Nanobody binding to a bacterial DUF1436 family protein

This site asks a binder to cover nonpolar side chains, pair with exposed backbone and accommodate charges of both signs. The target is a bacterial DUF1436 family protein, and the binder is a nanobody, numbered sequentially along its chain. All structures and binding effects here come from computation, and none has been measured.

Target: MYNDKDLVQLYFRKDRDILIIGSRTWDGPYKTCGFPTIVPYTTSNEILGKLIVDHFSRVDSFTSKDENANFFKELKGMSSWRKFAQAVGLICVWKTHHEYEMIYNVRNSDNSFSPDGKHCSHLSICSSEELIGAKAKELMGLQQEDTKSM

Starting nanobody: DVQLVESGGGLVQAGGSLRVSCAASGRTSSIYAMGWFRQAPGKEREFVAAINWSDDSTYYADSVKGRFTISRDSAKNTVYLQMNSLKPEDTAVYYCAAARYIIIDLADDDEYYKYWGQGTQVTVSS

Folding the sequences together gives this model.
């Protein structure tokens, strides 16, 4: 029972931006591929959803030459994975023939990410781009807001 | 591994026009955004204009809208800034900037540009 899943990763910094990048696997772990798209954190749900879908559309065209493990280094001041991982949250968006599965991830002490085990969303593959974006943003909102203005 | 060289700066009278150019070389196939910033003496560097290579969408600072036009020549990896109706306040060093990822609605933030030219002086006399 082997169903291929496609992966798009959403690295986000609240009150700043969302970095969107596709991933692919050939015979091992998923690898980030190509170049990211970066939008404001406040981008509309419809635009975010469209960009997620667009990144999924690129995945089948990637070869191993498209691997881009250092995608984050194109951001100013992001000289290492540790610096990047400590600055961002992560939503993993998985796609099958039937659904999108969006998983909220937490950063581990070694700066890897793993599912938090509590928070995910499942959407029909027929979902609108606005709904896809809305659910991704809903999960991003789970990250704690320690500073607030009344 | 991307080098940017500006050209076309100079002295011009108020009300006049000038075109500056920026040529990219090196690993240019993955450039997705280019723009212009400027810095006048004693001031912070400020955004002028940017163009997104994916769809040729353009962005302008309010102070230059209607007077400046950014364009590109995709065959030559070159971006241009046509500056019309120039004012003494436009006097600055103009810097070309580039990024190797798609930037949407953040084009005015210099944090997203990794590659920079050395600048070209534009002086507008009164």
């Amino acid at each position: 029972m082997y169903n291929d899943k496609d992966l798009v990763q959403l690295y986000f910094r609240k009150d700043r931006d969302i970095l969107i990048i596709g991933s692919r696997t050939w015979d091992g772990p998923y690898k980030t591929c190509g170049f990211p798209t970066i939008v404001p954190y406040t981008t509309s749900n419809e635009i975010l959803g469209k960009l997620i879908v667009d990144h999924f559309s690129r995945v089948d065209s990637f070869t191993s030459k498209d691997e881009n493990a250092n995608f984050f280094k194109e951001l100013k001041g992001m000289s290492s994975w540790r610096k990047f991982a400590q600055a961002v949250g992560l939503i993993c968006v998985w796609k099958t023939h039937h659904e999108y599965e969006m998983i909220y991830n937490v950063r581990n002490s070694d700066n890897s990410f793993s599912p938090d085990g509590k928070h995910c969303s499942h959407l029909s593959i027929c979902s609108s781009e606005e709904l896809i974006g809305a659910k991704a943003k809903e999960l991003m909102g789970l990250q704690q807001e320690d500073t607030k203005s009344m | 591994d991307v080098q940017l060289v500006e050209s076309g700066g100079g002295l011009v009278q108020a009300g006049g026009s000038l075109r500056v150019s920026c040529a990219a070389s090196g690993r240019t196939s993955s450039i997705y955004a280019m723009g212009w910033f400027r810095q006048a003496p004693g001031k912070e560097r400020e955004f002028v204009a940017a163009i997104n290579w994916s769809d040729d969408s353009t962005y302008y600072a309010d102070s230059v809208k209607g007077r400046f036009t950014i364009s590109r020549d995709s065959a030559k990896n070159t971006v241009y800034l046509q500056m019309n109706s120039l004012k003494p306040e436009d006097t600055a060093v103009y810097y070309c900037a580039a990024a190797r990822y798609i930037i949407i609605d953040l084009a005015d933030d210099d944090e997203y540009y990794k590659y920079w030219g050395q600048g070209t002086q534009v002086t507008v006399s009164s």

The nanobody's CDR3 loop runs along the target strand from Thr37 to Pro40 and reaches target Arg13, Arg16, Asp17, Glu74 and Leu75. CDR1 rests on target Phe35. Each round mutates the reference, the best nanobody so far; mutated residues are always the binder's.

Round 1. Tyr115Lys replaces a CDR3 tyrosine that hydrogen-bonds to target Glu74. The variant is predicted to bind far worse and is dropped. No reliable pose emerges. Although lysine complements glutamate's charge, it may lack support that the ring gives the loop.

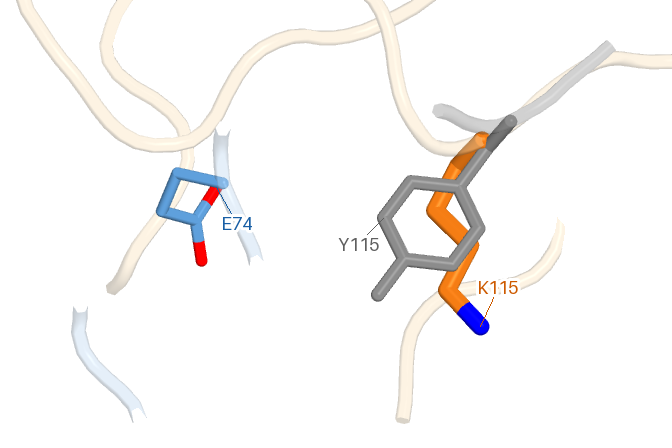
Tyr115Lys beside target Glu74, with the old side chain gray, the new one orange and target residues blue. In every panel, a dashed line is a polar contact in that particular model; the description keeps to bonds found in a majority of the models.

Round 2. Tyr101Phe removes a hydroxyl from the CDR3 ring lying against target Pro36, Ile38, Glu74 and Leu75. This is predicted to be helpful and enters the reference. Phenylalanine keeps all four neighbors, suggesting that this largely nonpolar patch is a poor place to bury a hydroxyl.

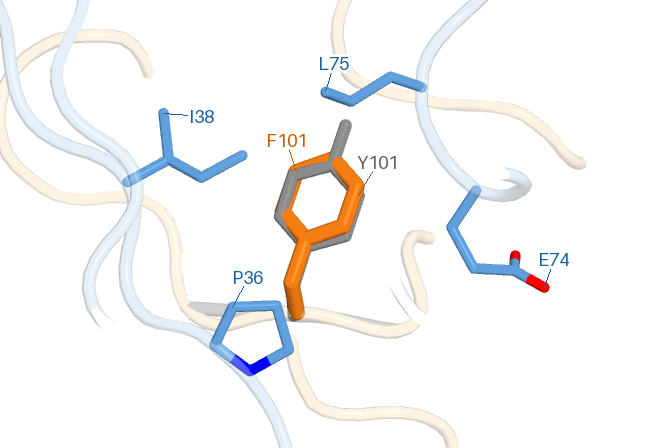
Tyr101Phe among target Pro36, Ile38, Glu74 and Leu75.

Round 3. Tyr32Met, Arg100Tyr and Ile102Tyr come together. Tyr32 in CDR1 touches target Phe35, Arg100 forms a salt bridge with Glu74, and Ile102 contacts Thr37 while pairing its backbone with Pro36 and Ile38. The trio is predicted to be very harmful and is discarded. The model cannot place it confidently; lost charge or crowding along the strand could be responsible.

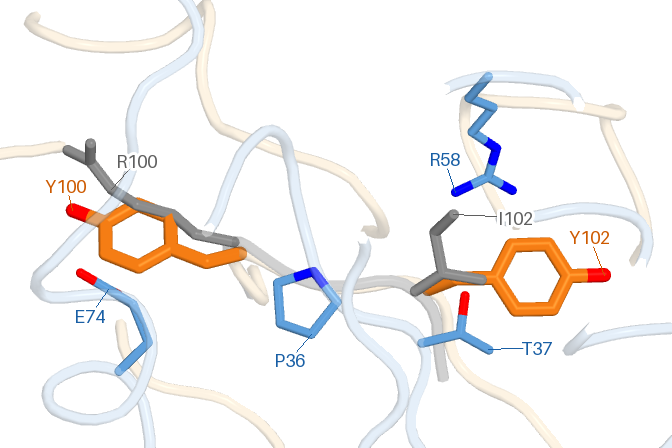
Ile102Tyr and Arg100Tyr overlaid on the earlier pose, with target Pro36, Thr37, Arg58 and Glu74.

Round 4. Tyr32Gln alone alters the CDR1 contact with target Phe35. It is predicted to be harmless, but brings no gain and is not kept. Glutamine still touches Phe35, so an aromatic ring seems unnecessary here.

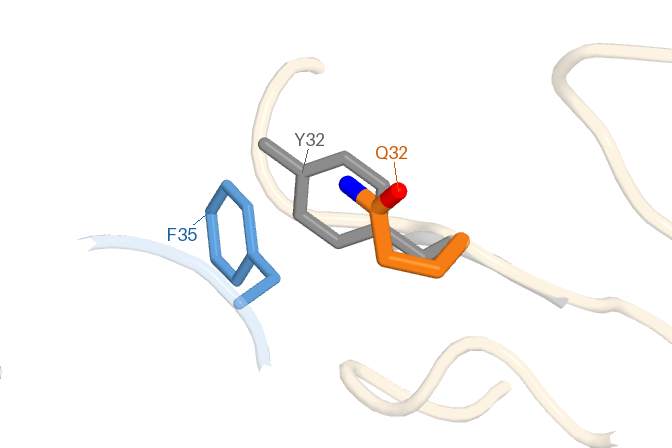
Tyr32Gln next to target Phe35.

Round 5. Leu106Arg and Glu111Leu change a CDR3 leucine covering target Ile38, Val39 and Pro40, and a glutamate that pairs with Arg16 and touches Lys76. The pair is far less likely to bind, by the model, and is dropped. Its placement is uncertain. Both mutations plausibly mismatch their surroundings, putting charge on a nonpolar surface and a hydrocarbon among charges.

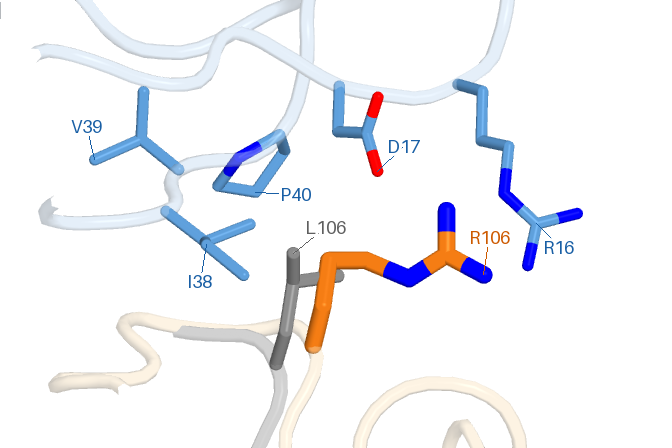
Leu106Arg near target Arg16, Asp17, Ile38, Val39 and Pro40.

Round 6. Phe101Gln replaces the ring against target Pro36, Ile38, Glu74 and Leu75, while Glu111Asp shortens the partner of Arg16. Predicted binding is worse, so the reference stands. Asp111 bridges both Arg16 and Lys76, but Gln101 loses Glu74 and Leu75. Poorer nonpolar packing may outweigh the added polar contacts.

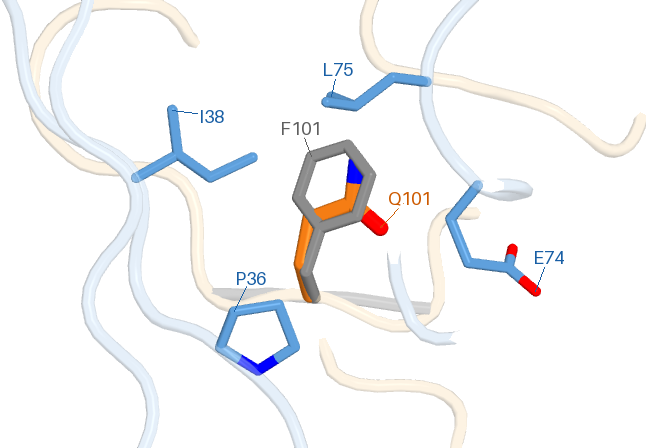
Phe101Gln with target Pro36, Ile38, Glu74 and Leu75.

Round 7. Tyr32Leu, Phe101Thr and Tyr112Phe alter the contact with target Phe35, the ring beside Pro36, and a CDR3 tyrosine that hydrogen-bonds to Asp17 and touches Ile38 and Leu75. They are predicted to diminish binding sharply and are set aside. No dependable pose results. Threonine may underfill its patch, and phenylalanine cannot supply the hydroxyl bond, but the effects are inseparable.

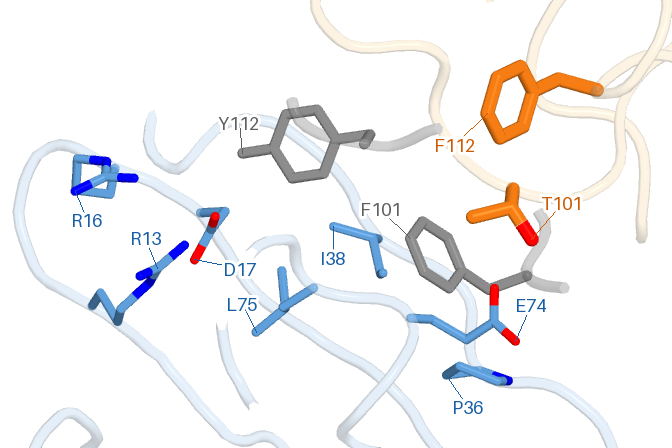
Phe101Thr and Tyr112Phe near target Asp17, Pro36, Ile38, Glu74 and Leu75.

Round 8. Ser30Thr and Met34Thr in CDR1 accompany Lys114Arg in CDR3. Ser30 touches target Phe35, Met34 has no steady contact, and Lys114 meets Glu74 and the Lys73 backbone. The set is predicted to be very harmful and is rejected. Thr30 keeps Phe35, but Arg114 only grazes the helix and Tyr115 loses its hydrogen bond, although binder Asp109 gains Arg16. Position 34 usually faces the nanobody core, so shrinking it might unsettle the loops.

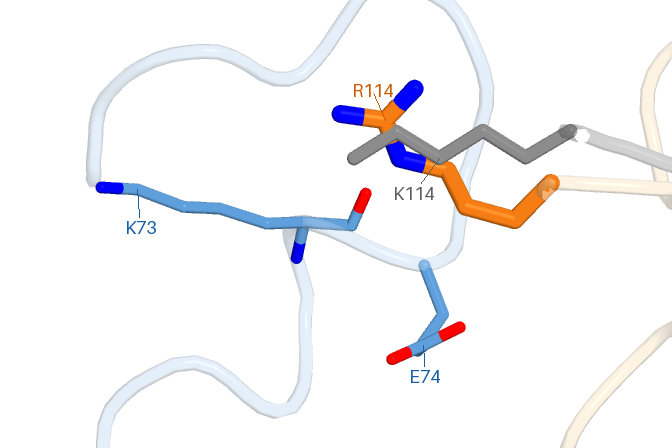
Lys114Arg beside target Lys73 and Glu74.

Round 9. Leu106Val shortens the side chain covering target Ile38, Val39 and Pro40. The variant is predicted to bind far worse, and leucine stays. With no trustworthy pose, one can only infer that hydrophobicity is insufficient and leucine's reach or shape matters.

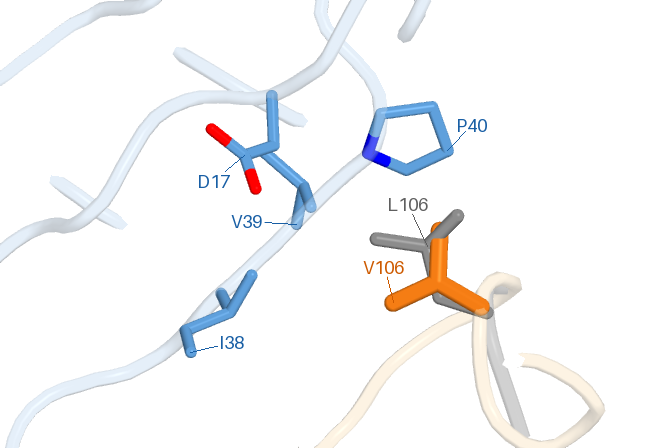
Leu106Val with target Asp17, Ile38, Val39 and Pro40.

Round 10. Ala99Ser adds a hydroxyl at the base of CDR3, where alanine has no steady target contact. It is predicted to boost binding and is carried forward. Serine also stays off the target, but binder Asp109 pairs with Arg16, Asp110 pairs with Lys76, and Glu111 bonds backbone to backbone with Lys76, while Tyr32 leaves Phe35. The effect is probably indirect, through loop shape.

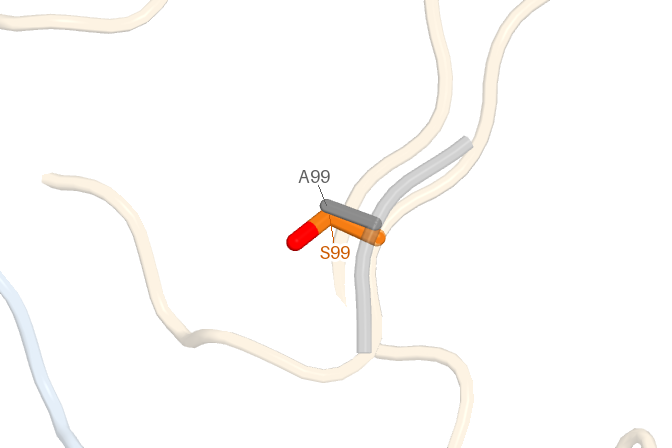
Ala99Ser, with no target residue close enough to draw.

Round 11. Arg100Leu, Phe101Leu and Lys114Tyr replace an arginine touching target Phe35 and Glu74, the ring spanning Pro36 to Leu75, and a lysine salt-bridged to Glu74. The variant is less likely to bind, by the model, and is dropped. Leu100 adds Leu75, Leu101 retains only Pro36 and Ile38, and Tyr114 shifts to Leu75 and Met78. Binder Arg27 picks up Glu74, but the new bonds to Lys76 vanish. Removing both CDR3 positive charges may be the cost.

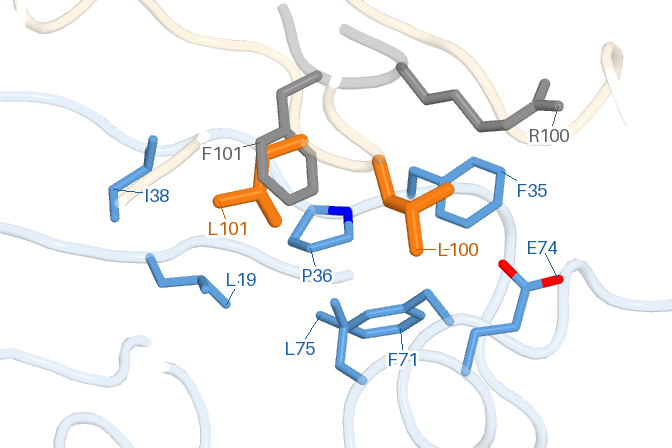
Phe101Leu and Arg100Leu near target Phe35, Pro36, Ile38, Glu74 and Leu75.

Round 12. Phe101Leu returns with Lys114Arg, again changing the ring beside target Pro36 and the partner of Glu74. This pair is predicted to bind better and becomes the reference. Leu101 touches Pro36, Ile38 and Glu74, while Arg114 keeps the salt bridge and adds Lys73. Binder Ile103 and Leu106 gain contact with Ile38, though the Asp109 and Tyr115 bonds disappear. Closer strand packing may explain the gain. Both mutations appeared in losing sets, so context evidently matters.

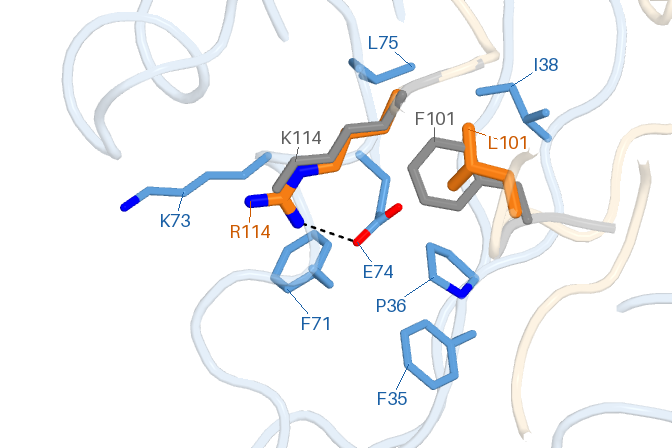
Phe101Leu and Lys114Arg near target Pro36, Ile38, Lys73, Glu74 and Leu75.

Round 13. Ser30Ala, Ile102Val and Tyr112Ile trim residues touching target Phe35, the strand at Thr37, and Asp17, Ile38 and Leu75, respectively. The combination is predicted to be very harmful and is not kept. No convincing complex forms. Losing Tyr112's ring and hydroxyl is a plausible but unisolated cause.

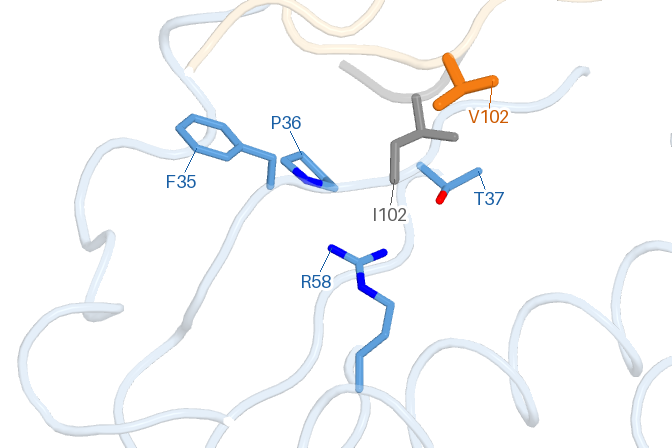
Ile102Val overlaid on the earlier pose, with target Phe35, Pro36, Thr37 and Arg58.

Round 14. Tyr112Pro alone removes the side chain linking target Asp17 with Ile38 and Leu75. It is predicted to diminish binding greatly and is discarded. The pose is unresolved. Proline cannot reproduce tyrosine's contacts and may also distort the backbone.

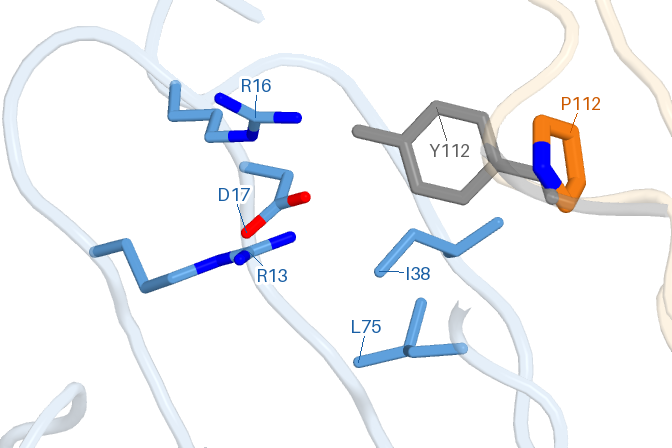
Tyr112Pro overlaid on the earlier pose, with target Arg13, Arg16, Asp17, Ile38 and Leu75.

Round 15. Ser30Thr comes with Trp53Ser in CDR2 and Ala107Tyr in CDR3. Only Ser30 steadily touches the target, at Phe35. The trio is more likely to bind, by the model, and joins the reference. Thr30 keeps Phe35, the other two remain off the target, and Glu111 loses its packing against Lys76. These contacts do not explain the gain.

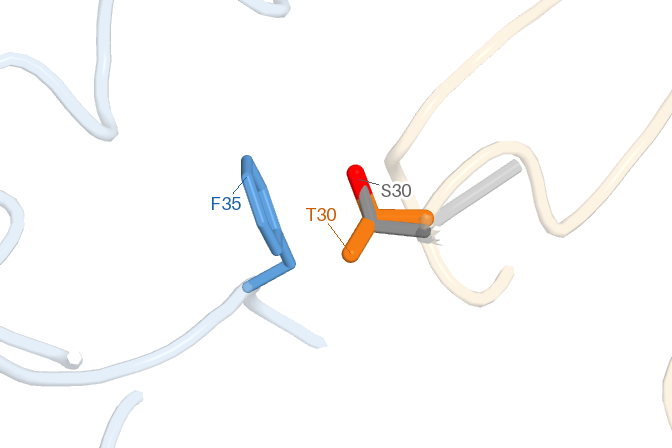
Ser30Thr next to target Phe35.

Round 16. Leu101Tyr, Asp109Asn and Arg114Lys change the leucine against target Pro36, Ile38 and Glu74, an aspartate without steady contact, and the arginine on Lys73 and Glu74. The variant is predicted to bind far worse and is dropped. Tyr101 adds Leu75 and a hydrogen bond to the Phe71 backbone, but Lys114 loses Lys73 and Asp110 loses Lys76. The new bond may not repay burying the hydroxyl, though no single cause is established.

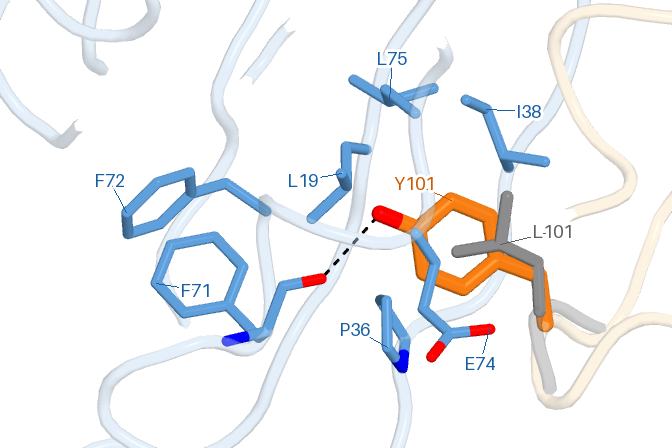
Leu101Tyr near target Pro36, Ile38, Phe71, Glu74 and Leu75.

The best design is the round 15 reference, predicted to bind far better than the start, with a confidently modelled interface. It carries Ser30Thr, Trp53Ser, Ala99Ser, Tyr101Leu, Ala107Tyr and Lys114Arg.

Final nanobody: DVQLVESGGGLVQAGGSLRVSCAASGRTSTIYAMGWFRQAPGKEREFVAAINSSDDSTYYADSVKGRFTISRDSAKNTVYLQMNSLKPEDTAVYYCAASRLIIIDLYDDDEYYRYWGQGTQVTVSS

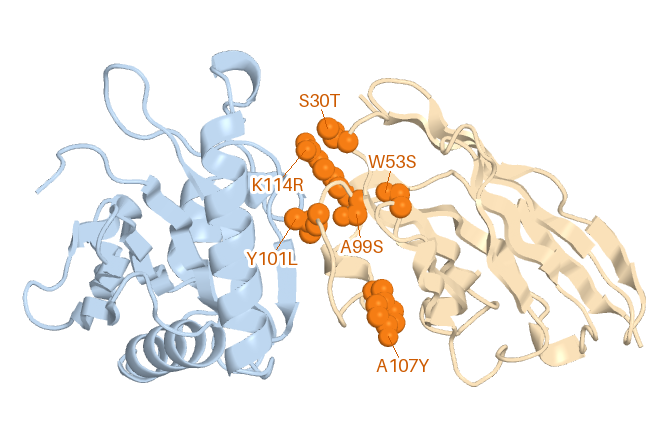
The final complex, with the target pale blue, the binder pale orange and side chains that differ from the start as orange spheres.

The predictions favor a CDR3 that pairs with the target strand through the backbones of Ile102 and Ile104 and covers it with nonpolar side chains, notably leucine at 106 and leucine or phenylalanine at 101. Around this core, they favor Tyr112 against target Asp17, acidic residues at 110 and 111 facing Lys76, Arg13 and Arg16, and a positive residue at 114 for Glu74. Serine at 99 appears to help indirectly, and position 32 tolerates glutamine. They argue against shortening Leu106, proline at 112 and lysine at 115, and, less certainly, against polar side chains at 101 or stripping the loop of its charges.